# Single and combined changes in an antibody Fv against a nonstructural protein

The target was a nonstructural protein, or possibly one domain of it. The binder was an antibody Fv with heavy (HC) and light (LC) chains, each numbered sequentially.

Target sequence: MTQTLYSIYDSVSQLHTAPAPFVNEATAIRSFANLINNDDSPYAINYRDYSLFRIGEWKDSAGTVTPFPAPEFVVSGRDVLQRGDEEDVRNSI

Starting design: VH: EVKLVESGGGLVQPGGSLSLSCAASGFTFSDQSMTWVRQPPGKALEWLALILSPKLGSTTEYSASVKGRFTISRDNSQSILYLQMNALRAEDSATYYCTREDPYILTMAYWGQGTTLTVSS VL: DIQMTQSPASLSVSVGETVTITCRATKNIRYAVAWYQQKQGRSPQLLVYAASKLVDGVPSRFSGSGSGTQFSLRINSLQSEDFGNYYCQHNYYRRPTFGGGTKLEIK

In silico complex, binder last:
């Protein structure tokens, strides 16, 4: 079966995380949103720096990766934040 | 190549209404949050409104200066961003830009040429 | 909301001079500052993001610096094409705010 590969881009390090496969984009977005909105997550404090990208396909039956011509933006950490930016006291001063 | 083209500007009387549009091409429009920014003649840029991608419910945010009078919306099948402007005032006279962030730098890197609204009696 | 106070409002300088434009935020915004150039009749063009990072293709005579609440755009050895308006912007929140602008004129 074929799954889309997703990575998290960190605009500070300018690096993508190791990619992970998801059955569909909604589950990838949910996973990313959970990281951004979880108070215990290292992504929650600096959510502004992170974005989710899709980068290719994973075929588990062959053990092969087919990359997209370029990484494709999915959502940003700011976009998936459930609390308002102005209510985020951890990112104030 | 990312391209944004605004249209619909013109001359309107105070209290009137006008709808602006922004035709987008060169990227997957439905994947992107989109923004309107305006600039009164000889004055600074002012952010107006944001609409998130449909994957996030197309949630909107507005500046206090336009909330309740302006409505941002999108047609993802045609790749068009809209700004419906009601109860127009003289201070709404400006060049209006649609913008999009570059996804890697999370900063407004893509701007249209702008369309100009004049509100005068 | 975060306000960005930009100074000076205008500068009159000669080609070859070095200028510095400053921007002050009303709260700590770390490095979440961008700088734009806007020539007359044109849309804004992004020069600097994340306070100090140059967009590809921007001449190295431009540099950004600062963190927290104080930020600067420096232009070394001004060229004739550098005259125009400059704006700082925070993108710390989803709702960005722009500085009041600096008009850079030829003397």
């Amino acid at each position: 079966m074929t799954q889309t590969l997703y990575s998290i881009y960190d605009s500070v390090s300018q690096l993508h995380t190791a990619p992970a496969p998801f059955v569909n984009e909604a589950t990838a977005i949910r996973s990313f949103a959970n990281l951004i909105n979880n108070d215990d997550s290292p992504y929650a404090i600096n959510y502004r720096d992170y974005s989710l990208f899709r980068i290719g396909e994973w075929k588990d039956s062959a053990g092969t990766v087919t990359p997209f011509p370029a990484p494709e933006f999915v959502v940003s950490g700011r976009d998936v934040l459930q609390r308002g930016d102005e209510e985020d006291v951890r990112n104030s001063i | 190549e990312v391209k944004l083209v605004e249209s619909g500007g013109g001359l309107v009387q105070p209290g009137g209404s006008l709808s602006l549009s922004c035709a987008a091409s060169g990227f997957t429009f439905s994947d992107q949050s989109m923004t309107w920014v305006r600039q009164p003649p000889g004055k600074a840029l002012e952010w107006l409104a944001l609409i998130l991608s449909p994957k996030l419910g197309s949630t909107t945010e507005y500046s206090a200066s336009v909330k309740g009078r302006f409505t941002i919306s999108r047609d993802n099948s045609q790749s068009i961003l809209y700004l419906q402007m009601n109860a127009l005032r003289a201070e709404d006279s400006a060049t209006y830009y649609c913008t999009r962030e570059d996804p890697y730098i999370l900063t407004m890197a893509y701007w249209g040429q702008g369309t100009t609204l004049t509100v005068s009696s | 909301d975060i306000q960005m106070t930009q100074s000076p409002a205008s500068l009159s300088v000669s080609v070859g001079e070095t200028v510095t434009i400053t921007c002050r935020a009303t709260k700590n915004i770390r490095y979440a500052v961008a700088w734009y150039q806007q020539k007359q009749g044109r849309s804004p063009q992004l020069l600097v993001y994340a306070a100090s990072k140059l967009v590809d293709g921007v001449p190295s005579r431009f540099s950004g610096s600062g963190s927290g609440t104080q930020f600067s755009l420096r232009i070394n050895s001004l060229q004739s094409e550098d005259f125009g308006n400059y704006y700082c912007q925070h993108n710390y929140y989803r709702r960005p705010t722009f500085g009041g602008g600096t008009k850079l004129e030829i003397k």

The site included an aromatic patch (target Y9, F53 and F73) and charged helical segments around target R48, D49, R78, D79 and D85. All structures and effects were computed, and none was confirmed by experiment. Each candidate was built on and compared with the reference, the best design up to that point.

## 1. HC Y104D

HC Y104, in CDR-H3, packed against target Y9 and F53. For Y104D, predicted binding was lower. The aspartate only grazed F53, and the salt bridge from HC D31 to target R54 disappeared. A small, charged side chain probably covered this aromatic surface poorly.

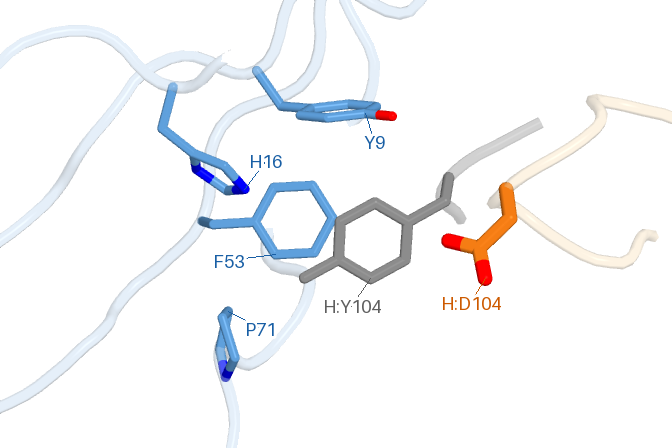
HC Y104D with target Y9, H16, F53 and P71, showing the old side chain in gray, the new one in orange and target residues in blue. Dashes in these pictures mark polar contacts in a single prediction; a bond that most other predictions lack is treated as absent in the text.

## 2. HC L52G

HC L52, in CDR-H2, rested on target D79. With L52G, predicted affinity was maintained. Glycine made no lasting contact, but LC R94 gained a salt bridge to D79, which may have offset the loss.

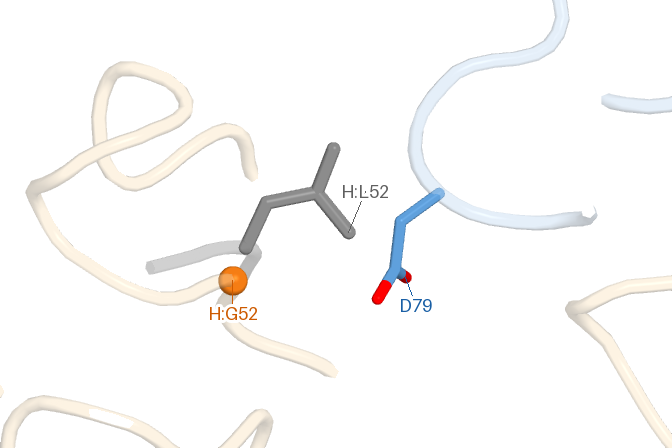
HC L52G with target D79.

## 3. HC Q32F

HC Q32, in CDR-H1, lay against target F73. In the presence of Q32F, modelled binding appeared enhanced, and this candidate became the reference. Phenylalanine kept the same partner, and its ring probably suited the nonpolar face of F73 better than a polar amide did.

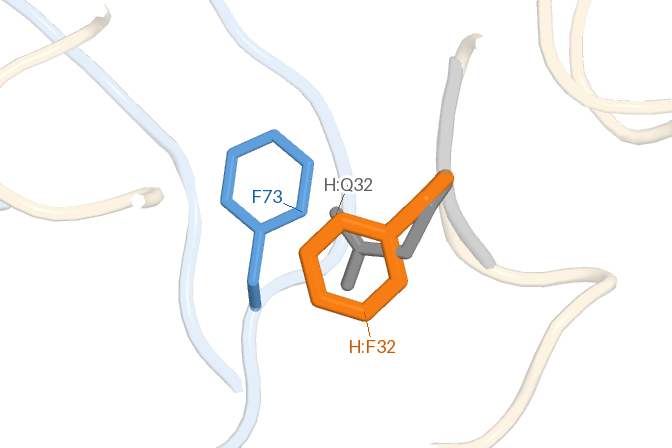
HC Q32F with target F73.

## 4. HC Y104H

Histidine replaced the CDR-H3 tyrosine that contacted target Y9 and F53. Predicted affinity after Y104H stood far below that of the reference. The complex could not be modelled with confidence, so no contacts were available to explain the drop.

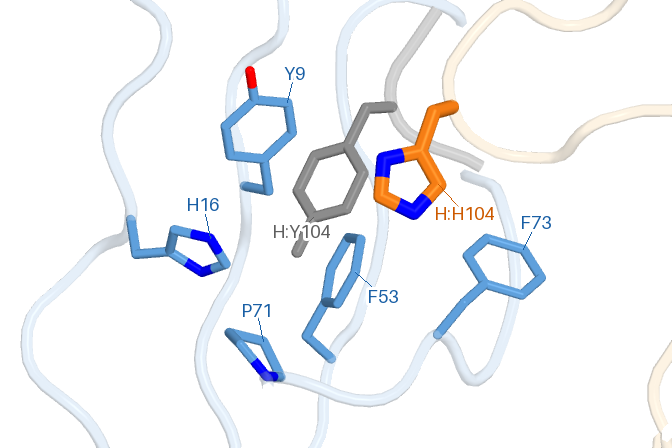
HC Y104H with target Y9, F53 and F73.

## 5. HC L56I

HC L56, in CDR-H2, packed against target V75 and D79. For L56I, computed binding was steady. Isoleucine reached both residues, suggesting that the branching of the side chain mattered little.

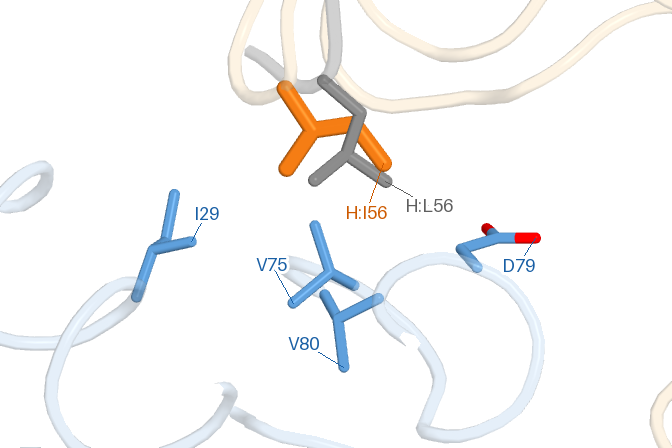
HC L56I with target V75, D79 and V80.

## 6. HC I105L

HC I105, in CDR-H3, had no persistent target contact. I105L left predicted affinity about the same. Leucine likewise stayed clear of the target, which probably explained the lack of effect.

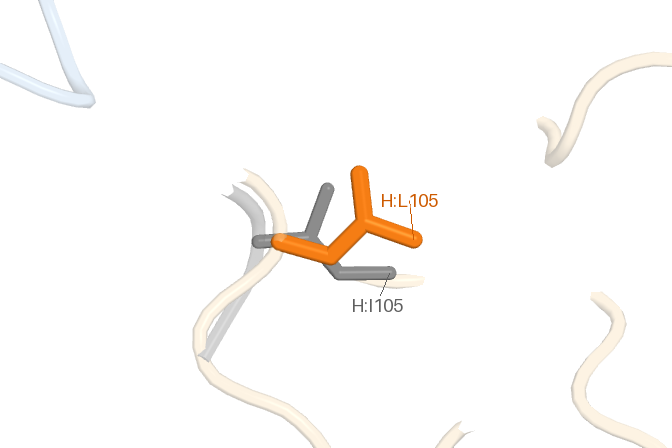
HC I105L, with no target residue near enough to be drawn.

## 7. LC R94E

LC R94, in CDR-L3, hydrogen-bonded to target D85 through its backbone. In the presence of R94E, modelled binding appeared diminished. Glutamate formed a salt bridge with target R83, but the D85 bond was lost, as was a salt bridge from LC R30 to target D49. A negative charge near target D79 and D85 may have unsettled the light-chain loops.

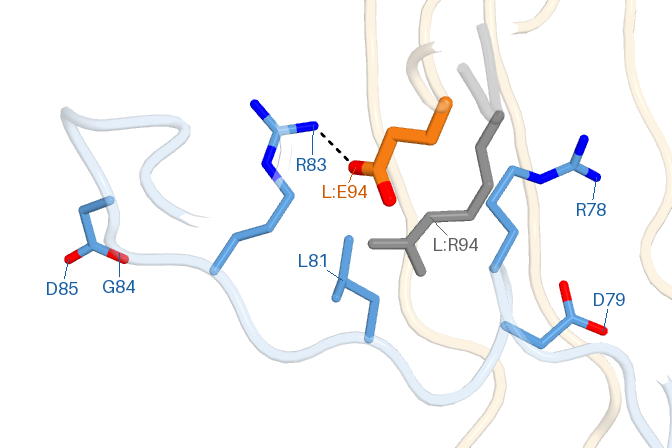
LC R94E with target D79, R83 and D85.

## 8. LC K53S

LC K53, in CDR-L2, only brushed target S11 and Q14. Predicted affinity after K53S stood level with that of the reference. Serine made no stable contact, so the lysine had apparently contributed little.

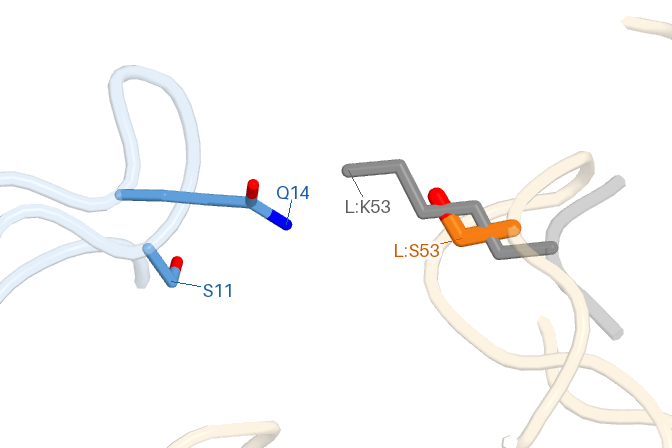
LC K53S with target S11 and Q14.

## 9. LC Y93V

LC Y93, in CDR-L3, lay against target D85 and E86. For Y93V, computed binding held steady. Valine retained the D85 contact, suggesting that a large ring was dispensable here.

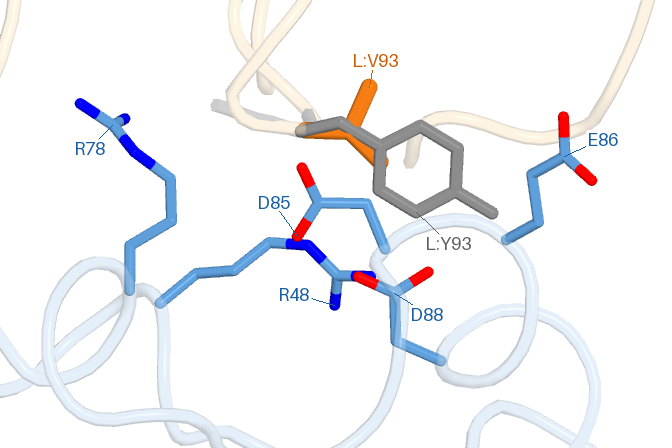
LC Y93V with target D85, E86 and D88.

## 10. HC L106I

HC L106, in CDR-H3, made glancing contact with target R48, S51, S76 and R78. With L106I, predicted affinity was maintained. Isoleucine packed against target D49, while LC Y92 lost a hydrogen bond to R48. Neither aliphatic side chain could hydrogen-bond to these polar neighbors, which may explain their similar results.

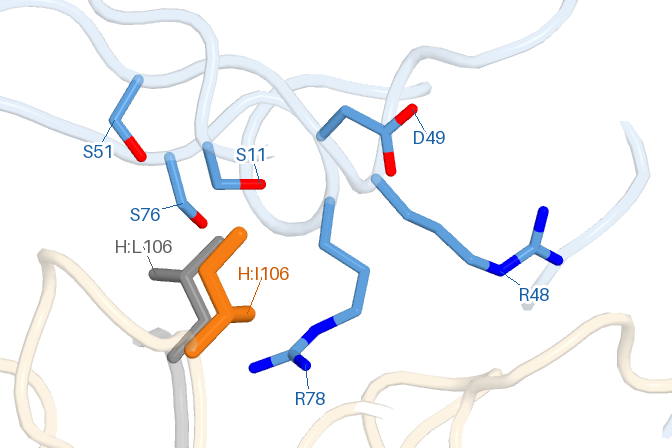
HC L106I with target R48, D49, S51 and R78.

## 11. HC P103G

HC P103, in CDR-H3, packed against target F53 and F73. In the presence of P103G, modelled binding appeared weaker. Glycine scarcely reached F73, and HC F32 lost its own contact there, although HC Y104 gained one. Proline probably supplied both nonpolar surface and a stiffer loop.

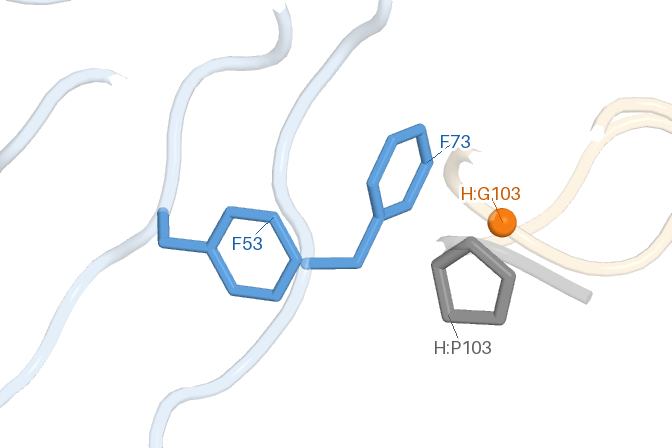
HC P103G with target F53 and F73.

## 12. LC R94K

Lysine replaced the CDR-L3 arginine whose backbone bonded to target D85. Predicted affinity after R94K stood level with that of the reference. The backbone bond persisted. Together with R94E, this suggested that either basic side chain suited the position better than an acidic one.

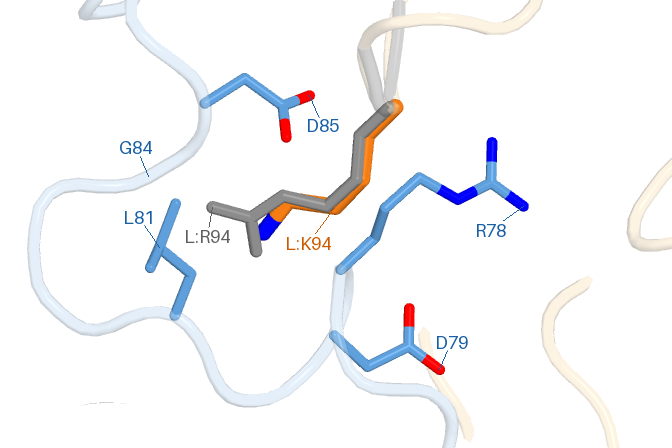
LC R94K with target R78, D79 and D85.

## 13. LC A32Y

LC A32, in CDR-L1, made no sustained contact with the target. For A32Y, predicted binding was higher, and this candidate, which retained HC Q32F, became the reference. Tyrosine packed against target R48 and hydrogen-bonded to the side chain and backbone of target D49.

The surroundings also rearranged. R48 lost a hydrogen bond from LC Y92 but gained a salt bridge with HC E101 and a bond to the HC L106 backbone. The ring probably filled unused space and held R48 where the heavy chain could engage it.

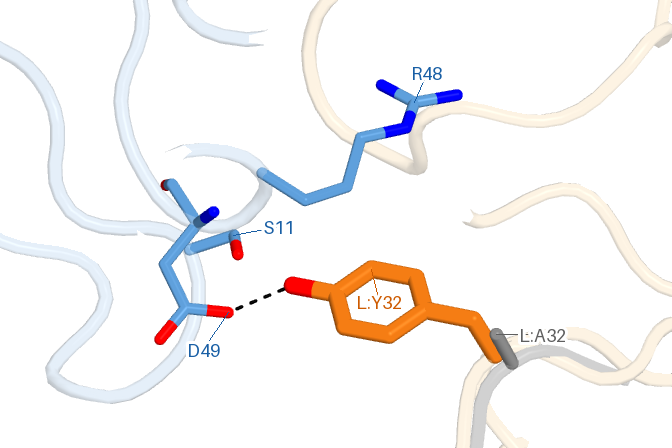
LC A32Y with target S11, R48 and D49.

## 14. LC K53R

Arginine replaced the CDR-L2 lysine that skimmed target S11 and Q14. K53R left predicted affinity essentially unchanged. The new residue hydrogen-bonded to the backbone of target S11 and V12, but such peripheral bonds may have done little more than replace bonds to water.

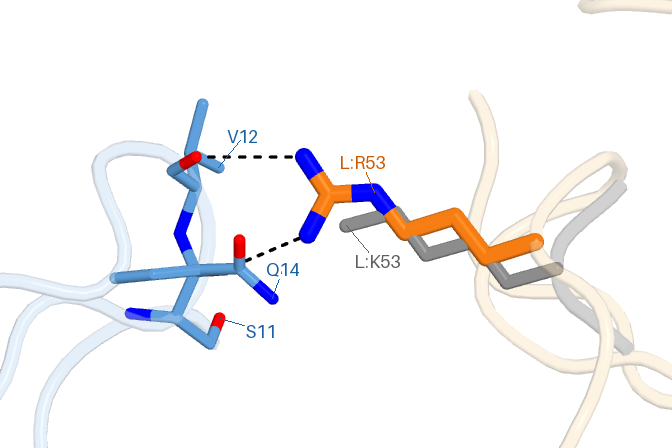
LC K53R with target S11, V12 and Q14.

## 15. HC L56S

In the current reference, HC L56 contacted target V75, D79 and V80. In the presence of L56S, modelled binding appeared unaffected. Serine gave up the valines but stayed against D79 and hydrogen-bonded to its backbone, perhaps an even exchange.

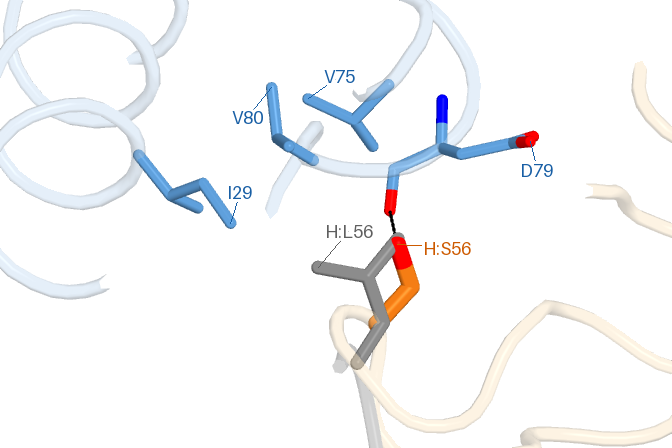
HC L56S with target V75, D79 and V80.

## 16. LC N28I

LC N28, in CDR-L1, was in marginal contact with target N91. Predicted affinity after N28I stood level with that of the reference. Isoleucine packed against target I93 and formed a backbone-to-backbone hydrogen bond with target N91. This end of the target may have been too mobile for the contacts to help.

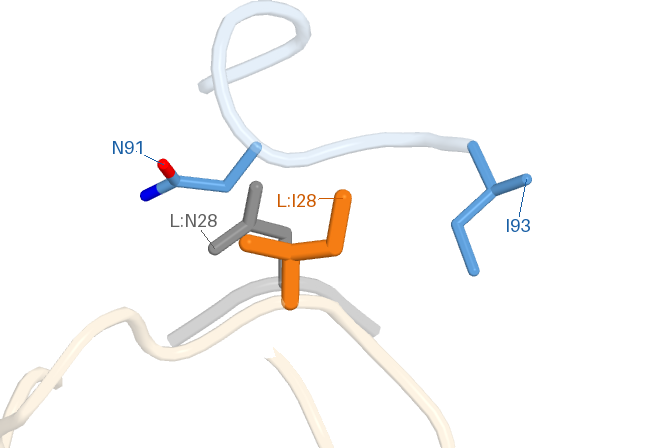
LC N28I with target N91 and I93.

## 17. LC Y93F

LC Y93 now packed against target D85 and hydrogen-bonded to target N91. For Y93F, computed binding was steady. Phenylalanine lost that bond and lay against target E87 and D88 instead. As with valine, the result suggested a permissive position.

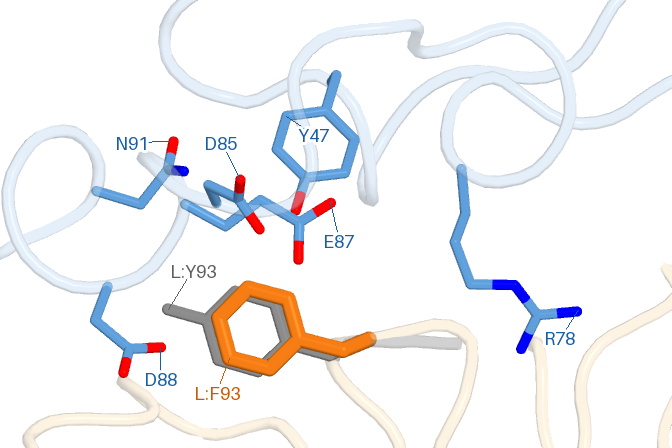
LC Y93F with target D85, E87, D88 and N91.

## 18. HC Y104H + HC L106N + LC K53R

HC Y104 contacted target Y9 and F53, HC L106 packed against target R48 and bonded to it through its backbone, and LC K53 grazed target S11 and Q14. With the three changes together, predicted affinity improved, and this candidate became the reference.

HC H104 kept the packing on Y9 and F53. HC N106 retained the backbone bond and added hydrogen bonds to the R48 backbone and target S51. LC R53 bonded to the backbone of target S11 and V12 and packed against V12.

An amide plausibly suited the polar surroundings of HC 106, but L106N was never tried alone, and no single change could be credited. K53R had been neutral by itself. Y104H had fared far worse in an earlier reference lacking LC Y32, so its effect apparently depended on context.

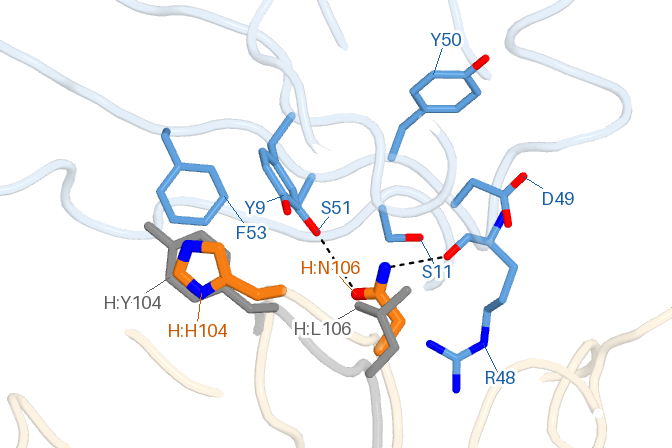
HC L106N + HC Y104H with target Y9, R48, S51 and F53.

## Final design and target preferences

Candidate 18 was the best overall, combining HC Q32F + Y104H + L106N with LC A32Y + K53R. Its interface was modelled with confidence, and its predicted binding was far stronger than that of the starting design.

Final design: VH: EVKLVESGGGLVQPGGSLSLSCAASGFTFSDFSMTWVRQPPGKALEWLALILSPKLGSTTEYSASVKGRFTISRDNSQSILYLQMNALRAEDSATYYCTREDPHINTMAYWGQGTTLTVSS VL: DIQMTQSPASLSVSVGETVTITCRATKNIRYYVAWYQQKQGRSPQLLVYAASRLVDGVPSRFSGSGSGTQFSLRINSLQSEDFGNYYCQHNYYRRPTFGGGTKLEIK

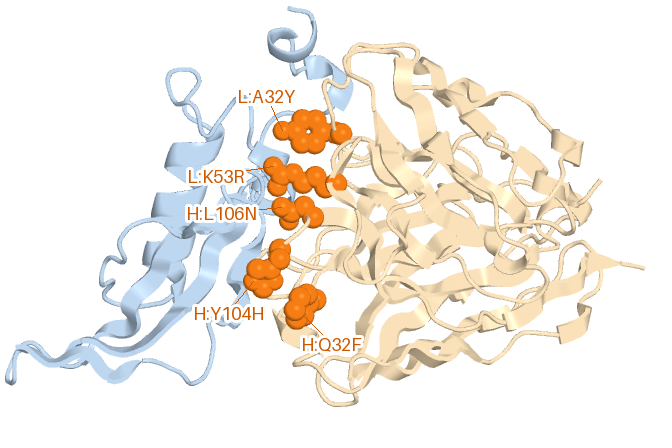
The final complex, with the target in pale blue, the binder in pale orange and side chains that differ from the start as orange spheres.

The predictions favored rings against the target's aromatic patch: phenylalanine at HC 32 on F73, proline at HC 103 on F53 and F73, and an aromatic residue at HC 104 on Y9 and F53. Around target R48, D49 and S51, they favored tyrosine at LC 32 and, less certainly, asparagine at HC 106. Either arginine or lysine suited LC 94, near target D79 and D85. The final model also held salt bridges from HC D31 to target R54, HC K55 to target E25, and HC E101 to target R48 and R78, although these binder positions were never varied.

The single changes tried at HC 52, 56 and 105 and LC 28, 53 and 93 made little predicted difference, even when they added contacts. The predictions disfavored acidic residues at HC 104 and LC 94 and glycine at HC 103. Histidine at HC 104 was accommodated only in the final combination, leaving tyrosine the safer choice in other contexts.